Mutations in a minibinder against Phage Tail Protein X

The starting design is a 66-residue minibinder that lays its second and fourth helices against a mostly helical patch of Phage Tail Protein X. All the structures and binding effects described here come from a prediction model, and none was measured in a laboratory.

Target sequence: MTVRLIPAGTVTVELEDVTLDLACYDYLMRWTSDRVEVAKLKGYLEATYSANPGLARLGIVLPRGTVIAMPEMTISTEIKTVRLWS

Starting design: SSPRVEKYRRFLRGRKGLSAEEIGDIHSAFFDALDEGDEDEAQELLDALVENGFAAVARIIKKYAN

The predicted pose of the binder on its target:
């Protein structure tokens, strides 16, 4: 079992009709590319709400231009042969 | 339409949002269609998303097709 660190960063909503679930999904896919592992997103979604007070008040769909602070998070993954950039 | 496309059309009807798990499920169905050589079905899945107000989801899924 390999521990993987999702780095802290920021995401700006650039498309219409983006939800936090979609933004988190897209961010996590940068670091794992494993769709099964991204299904464990609930913990990350909760952490993201904690890092962004007031975000839940914006509703399900986030306005374009919303800046989201993406928290650092450690997840457990299997060792992978595929690199994110390859 | 294929049965897989009709399943997702029914699932998407009236939905306000999709969870990350649901997004991943549709994303996997899109890749499954492509792996089977059924480009029409894959496009129909993206079209179903757009028709039901999930164009951003469709765009993100298509981004990972390359």
């Amino acid at each position: 079992m390999t521990v993987r660190l999702i780095p802290a960063g920021t995401v700006t909503v650039e498309l219409e009709d983006v939800t936090l679930d979609l933004a988190c999904y897209d961010y996590l896919m940068r670091w794992t590319s494993d769709r099964v592992e991204v299904a464990k997103l609930k913990g990350y979604l909760e952490a993201t709400y904690s890092a962004n007070p007031g975000l839940a008040r914006l509703g399900i769909v986030l306005p374009r231009g919303t800046v989201i602070a993406m928290p650092e998070m450690t997840i457990s993954t299997e060792i992978k042969t595929v690199r994110l950039w390859s | 339409s294929s049965p897989r496309v009709e399943k997702y059309r029914r699932f998407l009807r009236g939905r306000k949002g999709l969870s990350a798990e649901e997004i991943g499920d549709i994303h996997s169905a899109f890749f499954d269609a492509l792996d089977e050589g059924d480009e029409d079905e894959a496009q129909e899945l993206l079209d179903a998303l757009v028709e039901n107000g999930f164009a951003a989801v469709a765009r993100i899924i298509k981004k990972y097709a390359n």

On the binder's helix 2, Ala20 makes a backbone hydrogen bond to target Asp21 and rests against target Leu41, while Ile23 lies on target Leu22 and Tyr25. Binder His27 hydrogen-bonds to that tyrosine and, with binder Phe31, leans on target Arg35. From helix 4, Val57 and Ile60 meet target Leu22, and Arg59 lies along target Leu15. Target Asp26 touches binder Ile60, forms a salt bridge with binder Lys63 and is hydrogen-bonded through both backbone and side chain to binder Tyr64, which also contacts target Met29.

Trial 1 combines Ala20→Trp with Tyr64→Gln and scores about level with the start. The tryptophan keeps the backbone bond, spreads over a largely hydrophobic surface including target Cys24, Leu28, Val38, Leu41 and Tyr44, and hydrogen-bonds to the backbone of that valine. Binder Ala56 also picks up target Leu15. Gln64 stays on target Met29 but loses the bonds to Asp26. A gain at one site may cancel a loss at the other, though the pair cannot show it.

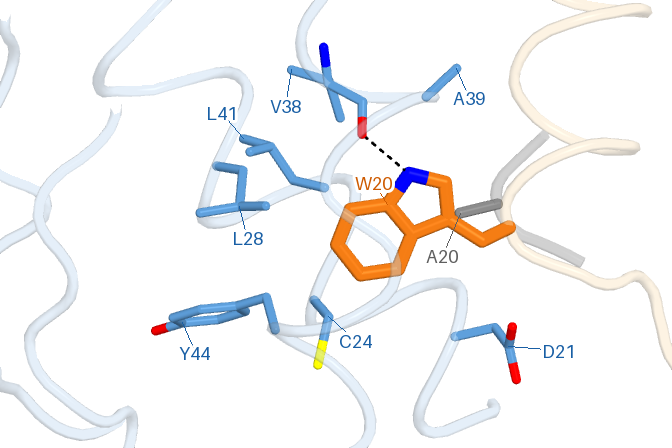
Ala20→Trp among target residues including Asp21, Leu28, Val38 and Leu41, with the old side chain gray, the new one orange and the target's residues blue. In every panel, a dashed line is a polar contact in that particular model; the text counts only contacts that most of the models share.

In trial 2, Ile23→His comes out far behind the start in the prediction. The variant cannot be placed reliably on the target, so there are no new contacts to read. Isoleucine offers a branched hydrocarbon to target Leu22 and Tyr25, and a flat, polar imidazole is probably a poor substitute.

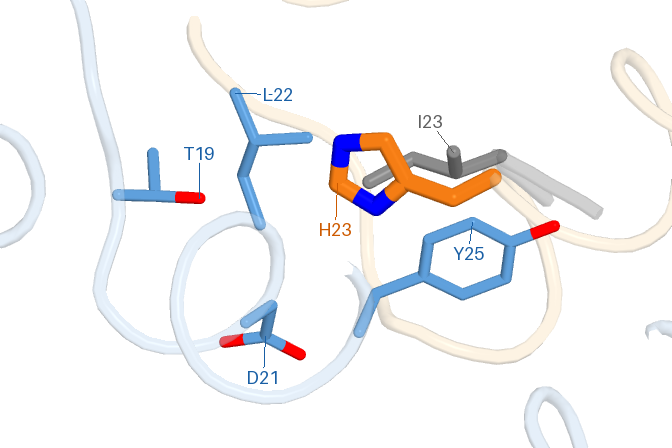
Ile23→His, shown with target Thr19, Asp21, Leu22 and Tyr25.

Trial 3 pairs Gly17→Ser with Arg59→Lys and is predicted to strengthen binding. The glycine, in a binder loop, has no consistent contact, whereas serine just grazes target Thr19 and Ile60. Lysine lies on target Leu15 as arginine does. Serine may steady the loop, but the contacts explain little and neither mutation can be credited alone. Both are carried forward in the best design so far.

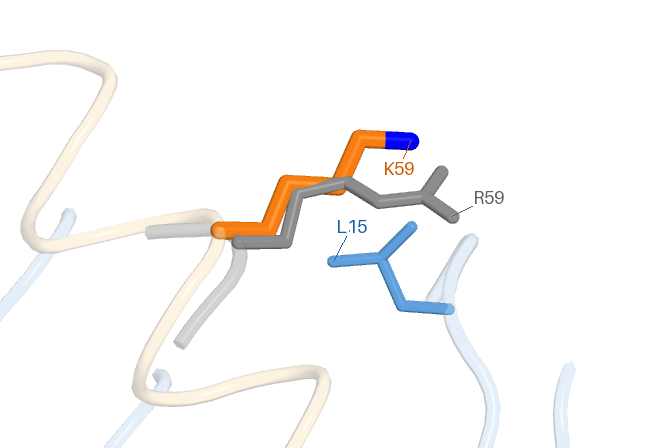
Arg59→Lys beside target Leu15.

Ile23→Arg, in trial 4, scores far below the best design so far. The model finds no dependable binding mode. A long, charged side chain is costly to bury and presumably cannot replace isoleucine's fit against target Leu22 and Tyr25, even with the acidic target Asp21 nearby.

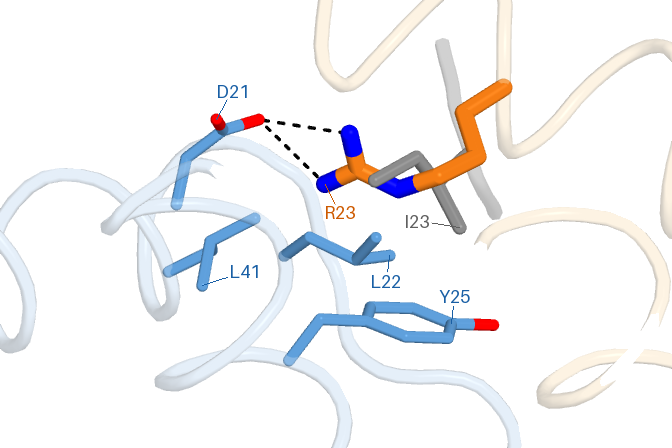
Ile23→Arg with target Asp21, Leu22, Tyr25 and Leu41.

Trial 5, Glu21→Gln, leaves predicted binding essentially unchanged. This helix 2 residue trades a glancing contact with target Ala39 for one with Val38, and binder His27 loses its packing against target Arg35. The position looks peripheral, with little riding on its charge, and the glutamate stays.

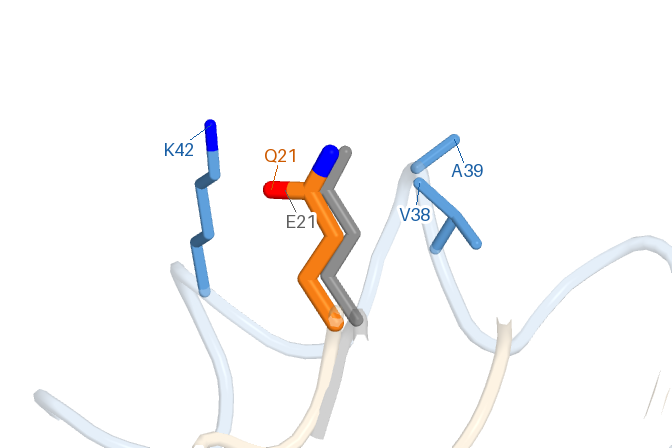
Glu21→Gln near target Val38, Ala39 and Lys42.

With Ala56→Met and Tyr64→Asn, trial 6 underperforms badly in silico, and its position on the target is uncertain. Methionine may be too large where alanine sits against target Leu15, and asparagine is probably too short to reproduce tyrosine's contacts with target Asp26 and Met29. Either helix 4 mutation, or both, could be responsible.

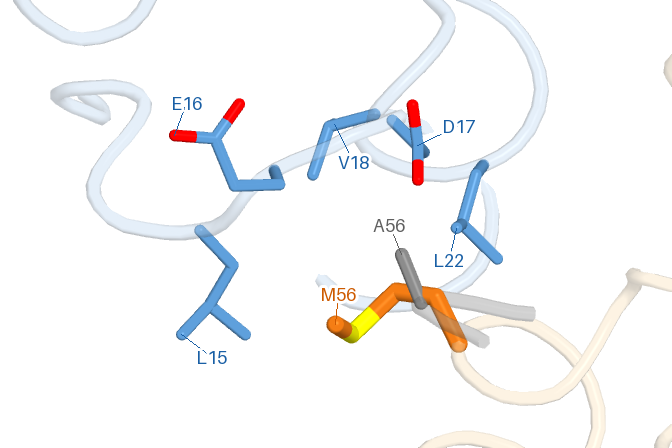
Ala56→Met with target Leu15, Glu16, Asp17, Val18 and Leu22.

Trial 7 introduces Ala20→Met, and the variant is predicted to bind more tightly. In the best design so far, alanine contributes only its backbone bond to target Asp21. Methionine keeps that bond and settles against target Asp21, Tyr25, Val38 and Leu41, while binder Ile23 gains contact with the same aspartate. A flexible, nonpolar side chain seems to cover surface that alanine cannot reach, which also fits the idea that tryptophan offsets a loss in trial 1. Met20 is carried forward.

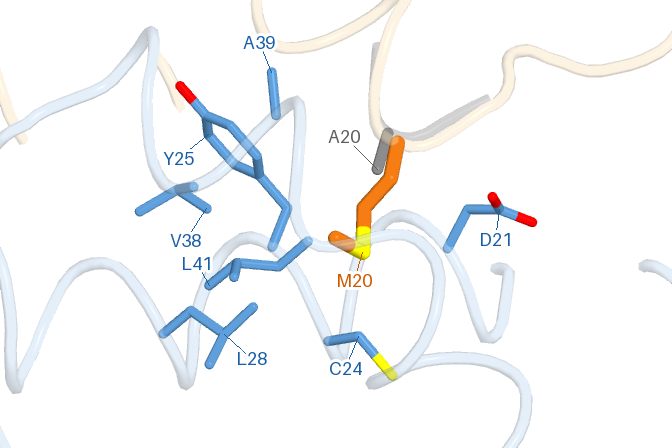
Ala20→Met among target residues including Asp21, Tyr25, Val38 and Leu41.

In trial 8, Val57→Lys and Tyr64→Val together are predicted to weaken binding sharply. No trustworthy complex emerges. Valine at 64 has no hydroxyl to offer target Asp26, and lysine at 57 brings length and charge next to target Leu22. The damage cannot be apportioned, although this variant shares the loss of the tyrosine with trial 6.

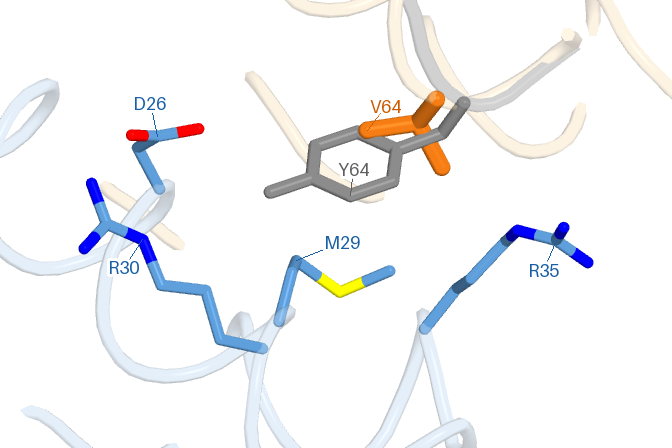
Tyr64→Val with target Asp26, Met29, Arg30 and Arg35.

Trial 9, Leu18→Arg, falls far behind in the prediction. The leucine sits in a binder loop and only brushes target Thr19 and Asp21, yet the arginine variant has no well-defined placement. Such light contacts do not explain so large a drop. Perhaps the leucine supports the binder's own structure leading into helix 2.

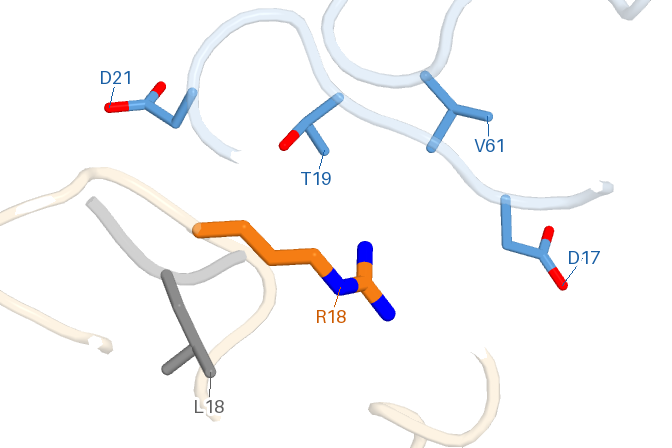
Leu18→Arg, with the variant laid onto the earlier design's pose, near target Asp17, Thr19, Asp21 and Val61.

Val57→Asp, in trial 10, scores on a par with the best design so far and is not kept. Aspartate lies against target Leu22 just as valine does. That a carboxylate is tolerated beside a leucine suggests a site partly open to solvent, at least for a short side chain.

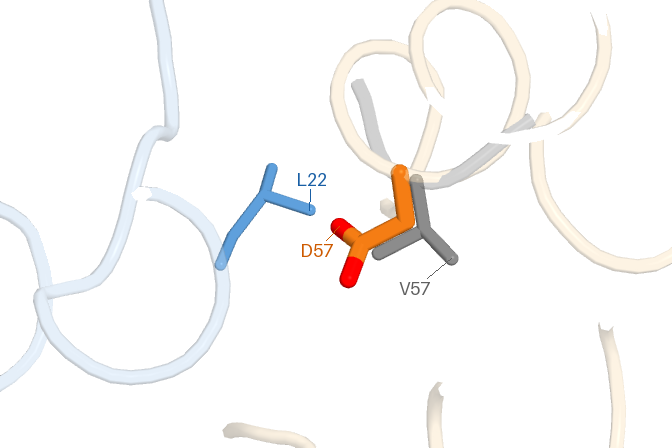
Val57→Asp beside target Leu22.

Trial 11 makes Ile23→Leu and Ile60→Ala, and the result is predicted to bind much more weakly. Leucine retains the contacts with target Asp21, Leu22 and Tyr25, but alanine scarcely reaches target Leu22 and Asp26, where isoleucine fits closely. This points toward lost packing at binder position 60, though the altered branching at 23 may also cost something.

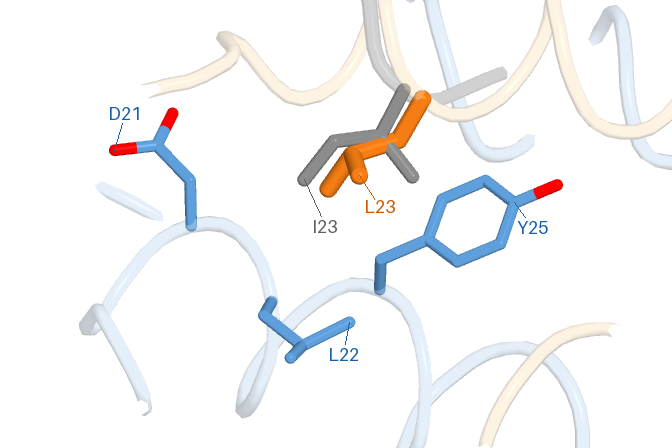
Ile23→Leu with target Asp21, Leu22 and Tyr25.

In trial 12, Ser17→Asn makes no appreciable difference to the prediction. Serine only skims target Ile60, whereas asparagine rests against target Thr19 and Ile60 and hydrogen-bonds to Thr19 and Asp21. Hydrogen bonds from a loop may do little more than replace bonds to water, which could be why the richer contacts bring no gain. Serine stays.

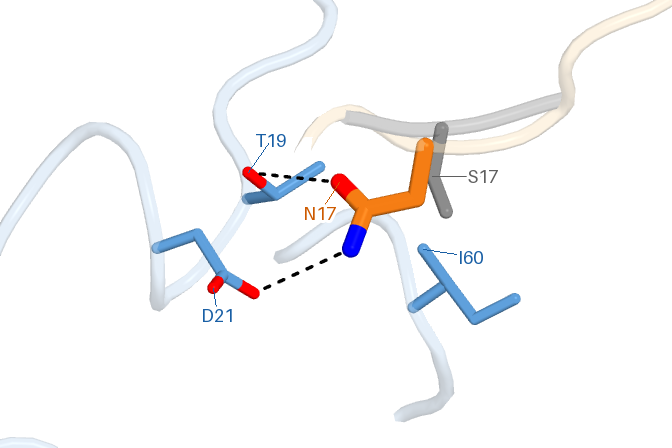
Ser17→Asn near target Thr19, Asp21 and Ile60.

Trial 13, Gly24→Val, scores below the best design so far. Glycine on helix 2 hardly meets target Tyr25 and Ala39. Valine presses on both and on target Arg35, and binder Ile60 gains contact with the tyrosine. The added contacts do not account for the loss, but a β-branched side chain may crowd this close approach or sit less comfortably in the helix.

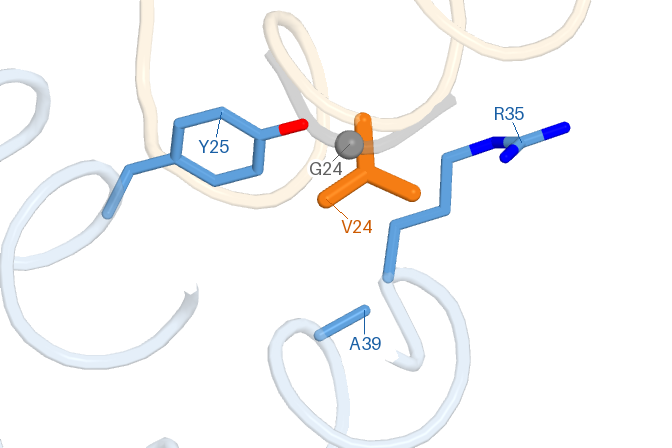
Gly24→Val with target Tyr25, Arg35 and Ala39.

Ile23→Tyr, in trial 14, underperforms by a wide margin in silico. The model cannot settle on a bound arrangement. Like histidine and arginine, tyrosine is larger and more polar than isoleucine, so the space against target Asp21, Leu22 and Tyr25 appears to call for a compact aliphatic group.

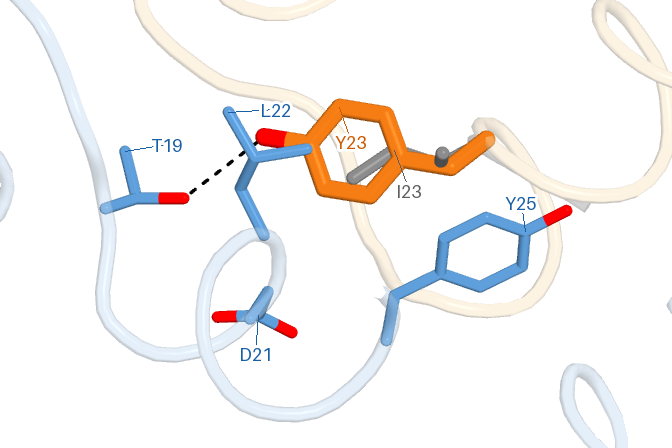
Ile23→Tyr beside target Thr19, Asp21, Leu22 and Tyr25.

Trial 15, Phe31→Gln, comes out ahead in the prediction. Both side chains lie against target Arg35 from helix 2, and no new hydrogen bond appears, so the contacts leave the gain unexplained. A polar amide may suit the surroundings of a charged arginine better than a phenyl ring does. Gln31 is carried forward.

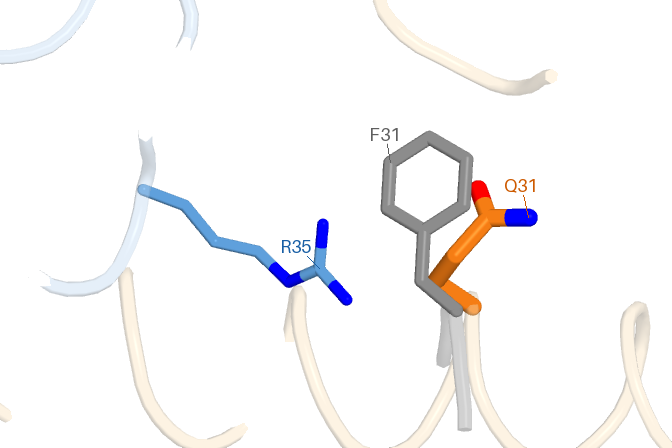
Phe31→Gln next to target Arg35.

In trial 16, Ser28→Glu scores about the same as the best design so far and is not adopted. Serine on helix 2 hydrogen-bonds to target Arg35, while glutamate makes only fleeting contact and forms no salt bridge. General charge attraction may make up for the lost bond.

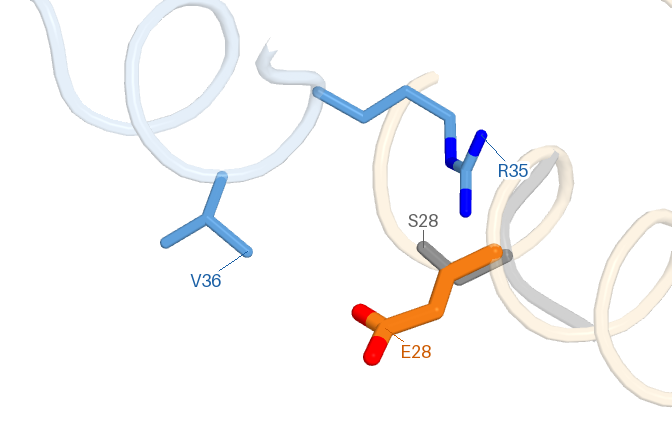
Ser28→Glu near target Arg35 and Val36.

The best design overall is that of trial 15, carrying Gly17→Ser, Ala20→Met, Phe31→Gln and Arg59→Lys. It scores far above the start, and its interface is predicted with confidence.

Final design: SSPRVEKYRRFLRGRKSLSMEEIGDIHSAFQDALDEGDEDEAQELLDALVENGFAAVAKIIKKYAN

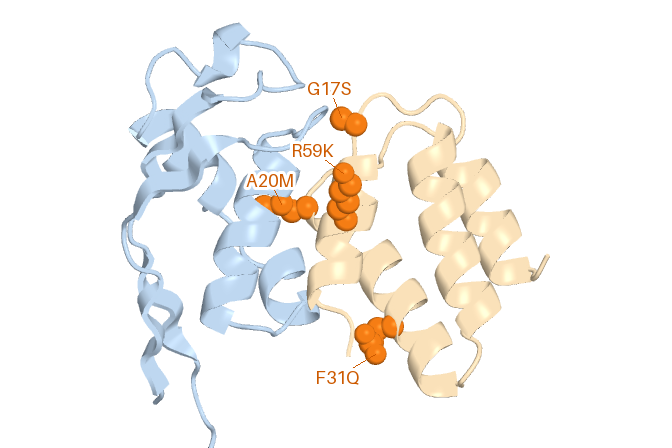
The whole final complex, with the target pale blue, the binder pale orange and the side chains that differ from the start as orange spheres.

For this target, the predictions favor an aliphatic centre, with binder Ile23 against target Leu22 and Tyr25 and binder Ile60 against target Leu22 and Asp26. Beside it, they prefer a longer nonpolar residue such as methionine at binder position 20, reaching toward target Val38 while its backbone bonds to Asp21. The polar part of the interface has binder Lys63 and Tyr64 on target Asp26, and binder His27, Ser28 and Gln31 around target Arg35, with the histidine also bonded to target Tyr25. The case for keeping binder Ile60 and Tyr64 rests on paired mutations, and that for His27 and Lys63 on contacts alone.

Binder positions 17, 21, 28 and 57 tolerate the single polar substitutions tried, without predicted benefit. The predictions argue against large or polar side chains at 23, arginine in place of Leu18 and valine in place of Gly24, and they suggest caution about shortening the side chains at 60 and 64.